# A minibinder for a peptidase C39-like protein from Hoylesella

The target is a peptidase C39-like domain-containing protein from Hoylesella, and the sequence used here may represent just one domain.

Target sequence: MKASIAQLKKVGYKPKGDANTHIYKIYKDADGNRINDLGNSYIADFKKAISYLKKSLSEGMPSIVGADYQKGHPGNIDKTTDHFFVIVGMGKDNKGAYFTFFDNAMAASEVLIGGGNNSTHNKLYVDCKNYRLLSIGTAPFAANKEYKDYYITQIRESEKIKK

The starting design is a helical minibinder of 86 residues: QKTKEELRAEVRSLRRSIFAIVDEHKIELTPEQRASLNALFDYVAEHPTEEEVKALEKQVGPVEEEANPRQGLIALMMFGFFLENQ

A model of the two together, with the target as the first chain:
């Protein structure tokens, strides 16, 4: 979390809220089971999160997200996963609409080949059938973890730092 | 295969392209954001490698290709932050 806040700050932004405010919780596990405690509002929250990301990115505003990459972490249900990073862009390819990100867990050499505005790596795809945001073999750090992919658990709204 | 000076010339060309886009789209950069962009290009130019310059080109390309370059510029600044803090 701290590293992602530092990245936002370097480009003139900060989180608008905290773990309870200005946040979209959209978590599903690798099997597609909903583990969000929002009841029947999950689909609406997913749609709001995607709309928020599209709008904010069109204005050049990055957002912090939380990701899950392993199953057996006790007490992780409905909580932020072990890893946060920053969504910085969006695009579309033959696999669908996606967002791009910088991963704080990547080594410098891996950043040179896969970070940010890269057409091959660090992509999170919008899955409108199962209402989730996930990598599909496009997150190099997650490739060595249990799920082999990131499953996004939360999106934090950002705001511009005032003078 | 390429010399360091040839690589530096490529970096200078990429820098010119980015700031031309900023000017063309009348994008208001804060002093911190402008410094972040320049620090990236200075960092790569100091001890350039073919791998680093190719990675920089891949980060600049979307900024050059998009109708709204704002997300690409932010991503480019963050790429520089990652690269410099490794």
């Amino acid at each position: 979390m701290k590293a992602s806040i530092a990245q936002l700050k370097k480009v003139g932004y900060k989180p608008k809220g905290d773990a309870n405010t200005h946040i979209y919780k959209i978590y599903k596990d690798a099997d597609g089971n909903r583990i969000n405690d929002l009841g029947n509002s999950y689909i609406a929250d997913f749609k709001k999160a995607i709309s928020y990301l599209k709008k904010s990115l069109s204005e050049g505003m990055p957002s912090i997200v939380g990701a899950d990459y392993q199953k057996g972490h006790p007490g992780n249900i409905d909580k932020t996963t072990d890893h946060f990073f920053v969504i910085v862009g969006m695009g579309k390819d033959n696999k669908g609409a996606y967002f791009t990100f910088f991963d704080n867990a990547m080594a410098a050499s891996e950043v040179l080949i896969g970070g940010g505005n890269n057409s091959t790596h660090n992509k999170l795809y919008v899955d409108c059938k199962n209402y989730r945001l996930l990598s599909i073999g496009t997150a190099p750090f997650a490739a060595n973890k249990e799920y082999k992919d990131y499953y996004i658990t939360q999106i934090r709204e950002s705001e511009k730092i005032k003078k | 295969q390429k010399t360091k000076e040839e690589l530096r010339a490529e970096v200078r060309s990429l820098r010119r392209s980015i700031f031309a886009i900023v000017d063309e789209h009348k994008i208001e950069l804060t002093p911190e954001q402008r410094a972040s962009l320049n620090a990236l290009f200075d960092y790569v130019a100091e001890h350039p490698t073919e791998e680093e310059v190719k990675a920089l080109e891949k980060q600049v390309g979307p900024v050059e290709e998009e109708a709204n370059p704002r997300q690409g510029l932010i991503a480019l600044m963050m790429f520089g932050f990652f690269l410099e803090n490794q």

The site on the target combines a nonpolar patch, including Val11, Pro62, Val86, Val88 and Phe102, with helical stretches carrying Lys10 and Leu112 and a polar loop around Asn117 to Ser119. The binder covers the patch with its fourth helix, flanked by its second and third. Every structure and binding outcome described here is computed rather than measured. Each variant is built on, and compared with, the current lead, meaning the best design so far.

## The fourth helix and the nonpolar patch

The thing to know about alanine 75 to tyrosine with phenylalanine 82 to isoleucine is that the pair weakens the predicted interaction. In the starting binder, Ala75 rests on the target's Val88, while Phe82 spreads across its Gln7, Phe102 to Asn104 and Val111. Tyrosine may be too large for the first site, and isoleucine covers less of the second, but the variant has no reliable pose in which to check either idea.

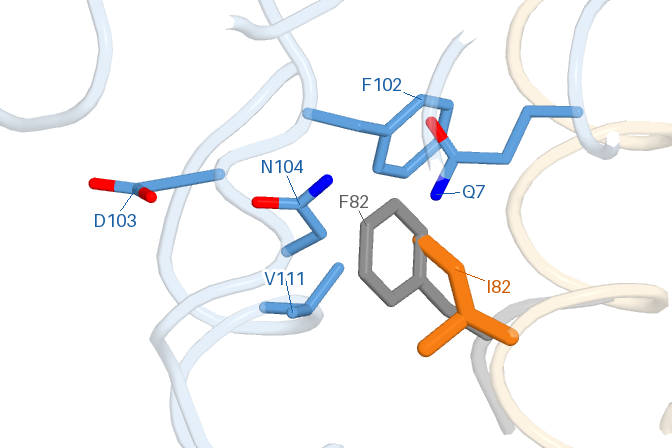
Binder phenylalanine 82 to isoleucine near Gln7, Phe102 and Val111, with the old side chain gray, the new one orange and target residues blue. The close-ups each come from a single predicted structure, whose polar contacts are dashed; the text follows the consensus of the predictions, so the two can differ.

The sequence containing methionine 78 to glutamate and phenylalanine 82 to leucine is predicted to bind more loosely. The binder's Met78 lies in the middle of the patch, touching target residues that include Leu8, Val11, Val86, Val88 and Phe102. The variant's placement is uncertain, but burying a carboxylate among such groups would probably be costly. The leucine may also contribute.

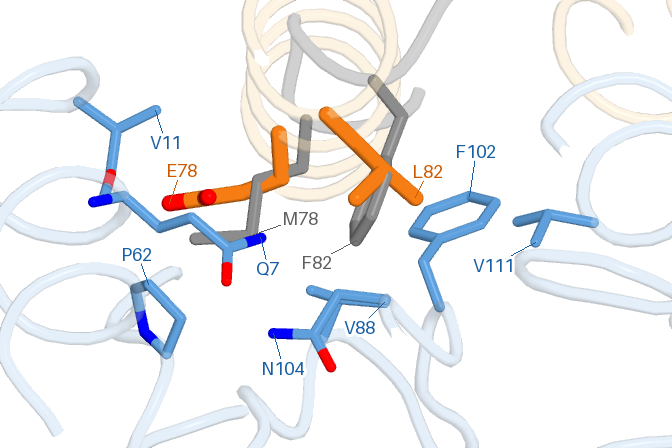
Binder methionine 78 to glutamate and phenylalanine 82 to leucine, with target Val11, Val88, Phe102 and Val111.

In the variant combining alanine 75 to leucine, leucine 83 to glycine and glutamine 86 to histidine, the modelled hold on the target is much weaker. The binder's Leu83 normally meets target Leu112, and its terminal Gln86 hydrogen-bonds to the backbone of target Ala108. Glycine removes a nonpolar side chain and tends to loosen helices, while leucine could crowd position 75. With no dependable pose, these remain conjectures.

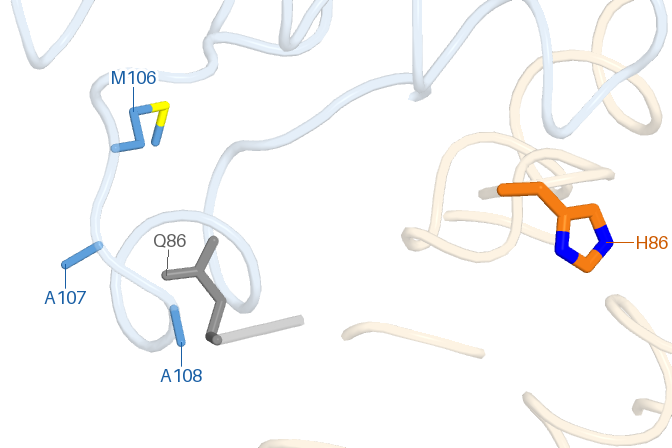
Binder glutamine 86 to histidine beside target Met106, Ala107 and Ala108, with the variant laid onto the earlier design's pose.

Introduced together into the current lead, proline 62 to glutamine, glycine 72 to phenylalanine and methionine 78 to glutamine produce a large loss in predicted binding. The binder's Pro62 lies against target Asn117, which its Gly72 only grazes. The variant cannot be placed with confidence. A polar group at position 78 is again a plausible liability, although a ring replacing glycine could also disrupt the fit.

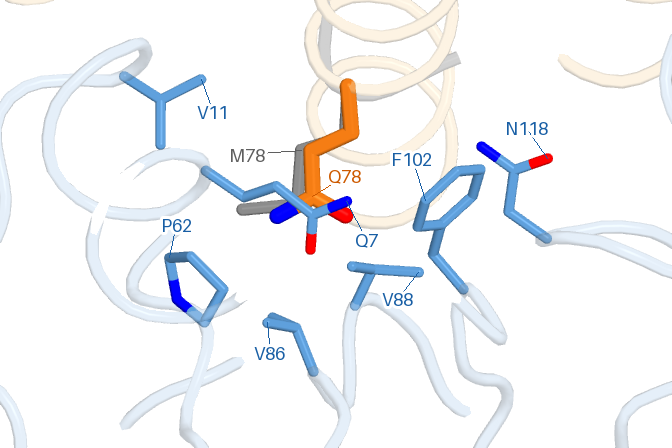
Binder methionine 78 to glutamine among target Val11, Pro62, Val86, Val88 and Phe102.

The thing to know about glutamate 51 to methionine with phenylalanine 82 to threonine is that predicted binding stays about the same. The binder's Met51, on the third helix, settles against target Leu112, which glutamate only brushed. Its Thr82 keeps just Val111 of the ring's target partners, and the contact with Asn117 and the hydrogen bond to Ala108 lapse. Gains and losses may cancel, or a large ring at 82 may be dispensable. The starting design remains the lead.

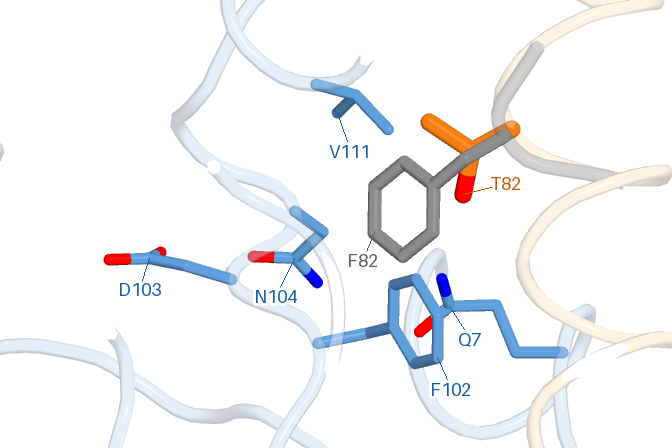
Binder phenylalanine 82 to threonine, with target Gln7, Phe102, Asn104 and Val111.

## Where the third and fourth helices meet the target

The sequence containing alanine 55 to tyrosine and isoleucine 74 to phenylalanine is predicted to bind more tightly. The binder's Tyr55 reaches target Gly116, whereas alanine touched Leu112. Its Phe74 keeps the target's Val11 and Pro62 and trades Gly60 for Tyr13, placing one aromatic residue against another. Meanwhile, binder residues 32, 33 and 36 form hydrogen bonds with target Lys10, as those to Val11 and Gly115 disappear. The larger side chains may reseat the binder, though their separate contributions are unknown. This variant becomes the lead.

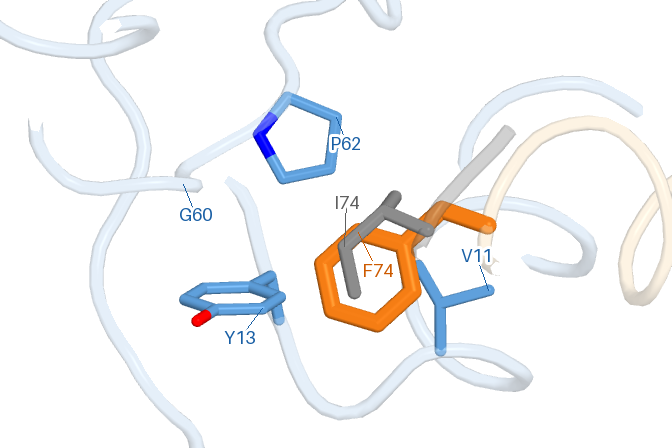
Binder isoleucine 74 to phenylalanine, with target Val11, Tyr13, Gly60 and Pro62.

In the variant with tyrosine 55 to alanine, asparagine 68 to serine and phenylalanine 82 to leucine, the computed hold is far weaker, and no clear pose emerges. Each substitution shrinks a contacting binder residue: Tyr55 on target Gly116, Phe82 on Phe102, Asn104 and Ala108, and the loop residue Asn68, which hydrogen-bonds to the backbone of target Ser58. The losses may add up.

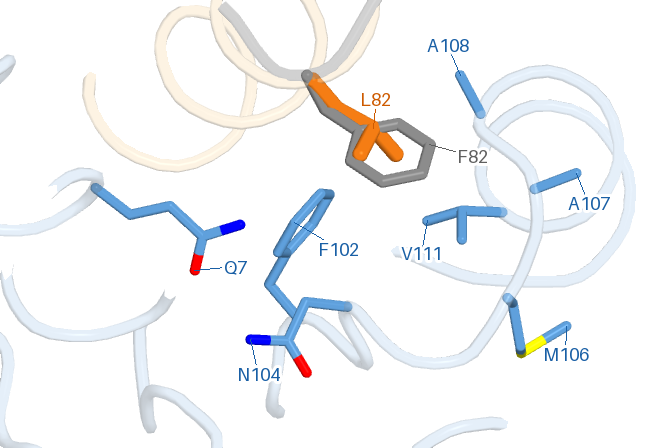
Binder phenylalanine 82 to leucine near target Phe102, Asn104 and Ala108.

Introduced into the current lead, proline 62 to aspartate and phenylalanine 81 to methionine produce a steep loss in predicted binding. The binder's Pro62 has no lasting target contact at this stage, and its Phe81 lies along target Ala6, Gln7 and Lys10. The variant has no trustworthy pose, and the old contacts do not explain so large a drop.

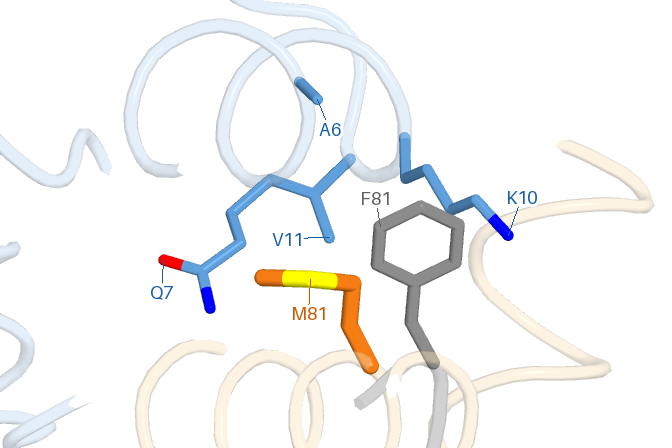
Binder phenylalanine 81 to methionine beside target Ala6, Gln7, Lys10 and Val11.

The thing to know about glutamate 52 to asparagine with proline 62 to aspartate is that the pair weakens the modelled interaction. The binder's Asn52 touches target Leu112 as glutamate did, and Asp62 merely skims target Asn117. Farther away, binder residues 32 and 36 lose their hydrogen bonds to target Lys10. A shift of the whole binder may therefore matter more than either local contact.

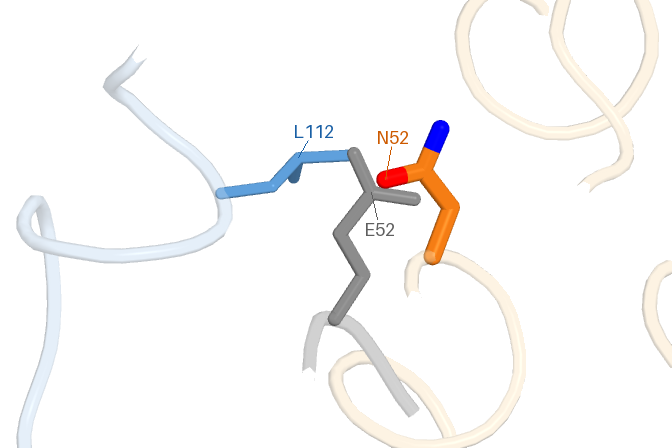
Binder glutamate 52 to asparagine next to target Leu112.

The sequence containing proline 62 to aspartate, glutamine 71 to glycine and phenylalanine 81 to methionine is predicted to bind more tightly. The binder's Met81 keeps the ring's partners, and Asp62 lightly touches target Asn118 and Ser119. Its Gly71 gives up glutamine's hydrogen bond to the backbone of target Met90, yet binder Gln33 and Ser36 now press against target Lys10, and Tyr55 against target Val111.

The same changes at 62 and 81 fared badly without the glycine, so position 71 makes the difference in this setting. Removing its side chain may let the helix settle more comfortably over target Val88 and Gly89. All three substitutions are carried forward.

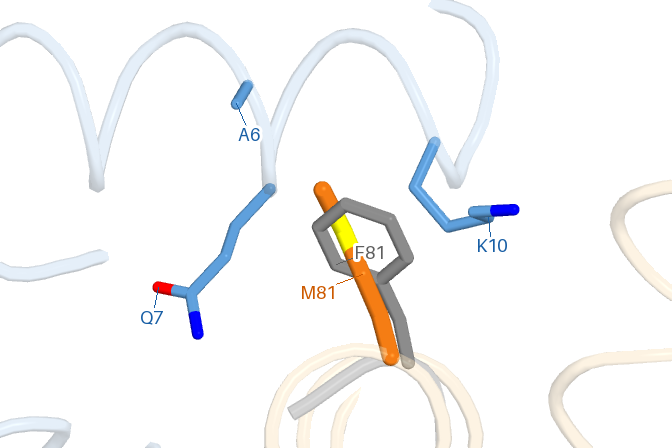
Binder phenylalanine 81 to methionine against target Ala6, Gln7 and Lys10.

## The flanks at target Lys10 and Leu112

In the variant with glutamate 32 to aspartate and phenylalanine 82 to valine, the predicted hold is stronger. The binder's Asp32, on the second helix, forms a salt bridge with target Lys10, which glutamate scarcely touched. The shorter acid apparently positions its charge better. Binder Val82 keeps target Phe102 while releasing Ala108, and binder Asp62 and Ala75 gain contact with target Asn118 and Asn117, respectively. Neither substitution is tested alone, and both enter the lead.

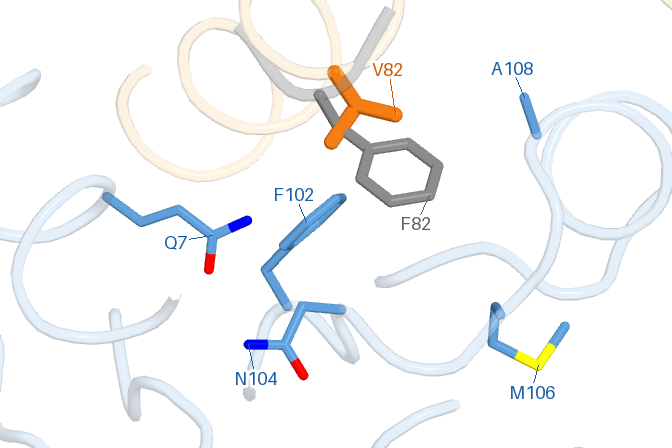
Binder phenylalanine 82 to valine near target Phe102, Asn104 and Ala108.

Introduced into the current lead, phenylalanine 79 to leucine and glutamine 86 to arginine produce a loss in computed binding. The binder's Phe79 spans target Phe102, Ala108, Val111 and Leu112, whereas leucine reaches only Phe102 and Val111. Binder Tyr55 also leaves target Val111. Since Arg86 stays as peripheral as glutamine, reduced nonpolar coverage is the likelier cause.

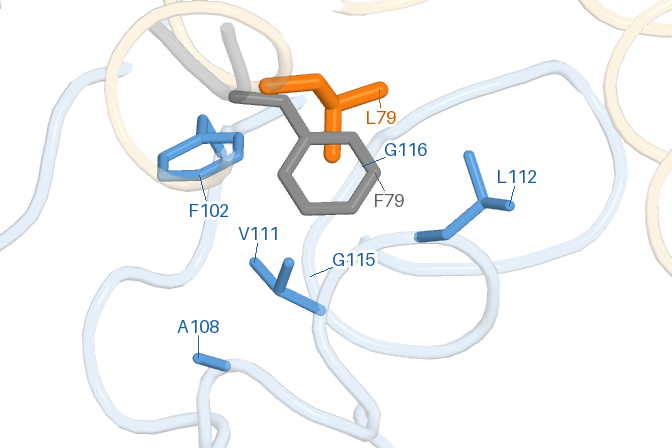
Binder phenylalanine 79 to leucine, with target Phe102, Ala108, Val111 and Leu112.

The thing to know about valine 44 to threonine with glutamate 84 to aspartate is that the pair greatly weakens the predicted interaction. Binder position 44 only brushes target Leu112 either way, but Asp84 loses the salt bridge that Glu84 makes with target Lys10. Here the shorter acid probably falls out of reach. Threonine might also disturb the binder's own packing.

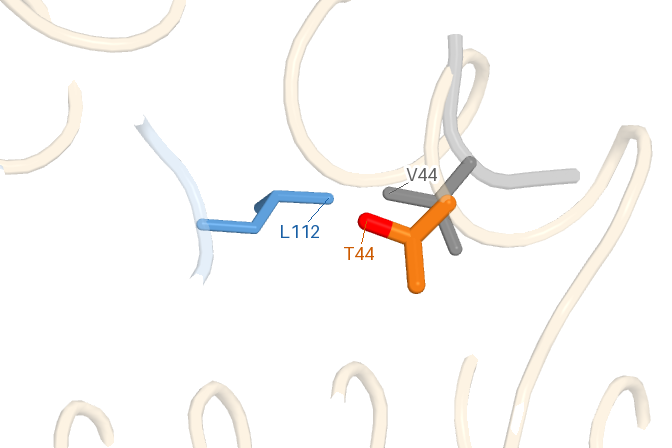
Binder valine 44 to threonine near target Leu112.

The sequence containing phenylalanine 74 to isoleucine and glutamine 86 to isoleucine is predicted to bind far more loosely. The binder's Ile74 leaves target Val11 and Tyr13, keeping Pro62 and picking up Val88, while Ile86 rests on target Ala108. Binder Asp32, Gln33 and Ser36 all lose their polar bonds to target Lys10. Bonds to this lysine first appeared alongside Phe74, suggesting that the ring helps align the second helix.

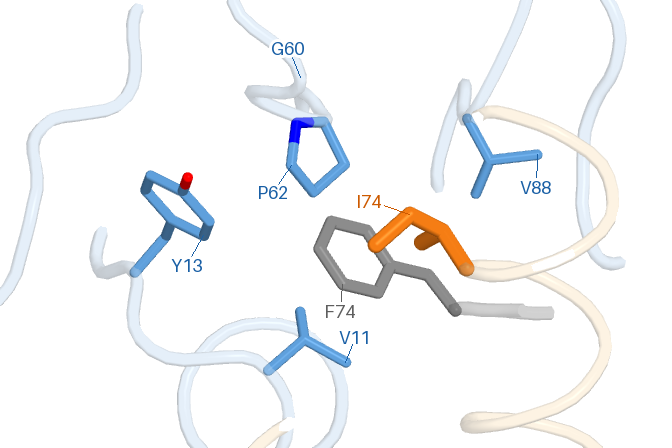
Binder phenylalanine 74 to isoleucine, with target Val11, Tyr13, Pro62 and Val88.

In the variant with aspartate 32 to methionine and glutamine 33 to arginine, the expected hold is much weaker. Methionine cannot reproduce the salt bridge to target Lys10, and arginine puts a positive charge where glutamine hydrogen-bonded to that lysine's backbone. Lost attraction and added repulsion are reasonable explanations, but the pose is too uncertain to confirm them.

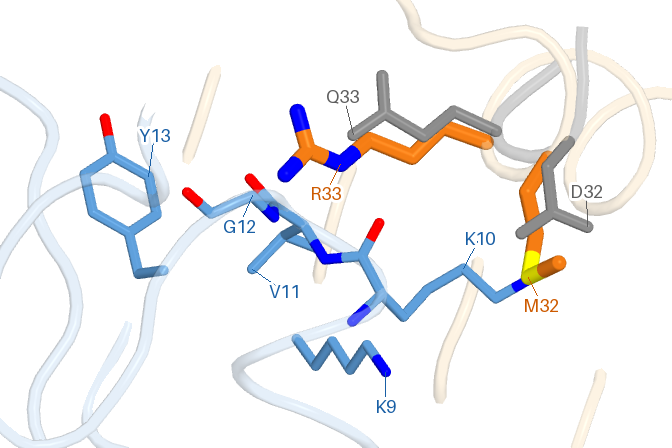
Binder aspartate 32 to methionine and glutamine 33 to arginine near target Lys9, Lys10 and Val11, with the variant laid onto the earlier design's pose.

## The interface as a whole

The best design carries Asp32, Tyr55, Asp62, Gly71, Phe74, Met81 and Val82. It has a confidently modelled interface and is predicted to bind far better than the starting design.

Final sequence: QKTKEELRAEVRSLRRSIFAIVDEHKIELTPDQRASLNALFDYVAEHPTEEEVKYLEKQVGDVEEEANPRGGLFALMMFGMVLENQ

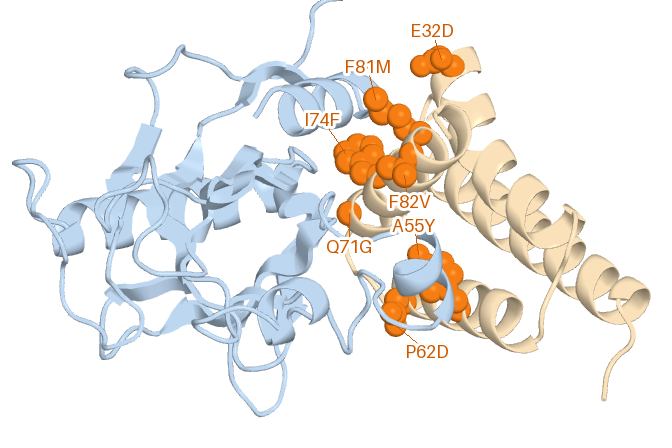
The final complex, with the target pale blue, the binder pale orange and side chains that differ from the start as orange spheres.

The predictions favor a nonpolar face on the binder's fourth helix, with Met78 in the central patch, an aromatic residue at 74 against target Val11 and Tyr13, and Phe79 stretching from target Phe102 to Leu112. Methionine serves at 81 and valine at 82, while small residues appear to suit 71 and 75. On the third helix, Tyr55 covers target Val111 and Leu112, and Asp62 hydrogen-bonds to target Ser119, although it improves the lead only in the company of Gly71.

Around target Lys10, the models favor acids of the appropriate reach, aspartate at binder position 32 and glutamate at 84, supported by hydrogen bonds from Gln33 and Ser36. Because the substitutions came in groups, the cautions are inferences: avoid polar or charged groups at 78, bulk at 75, smaller side chains at 74 and 79, and positive charge or lost acidity beside the target's lysine.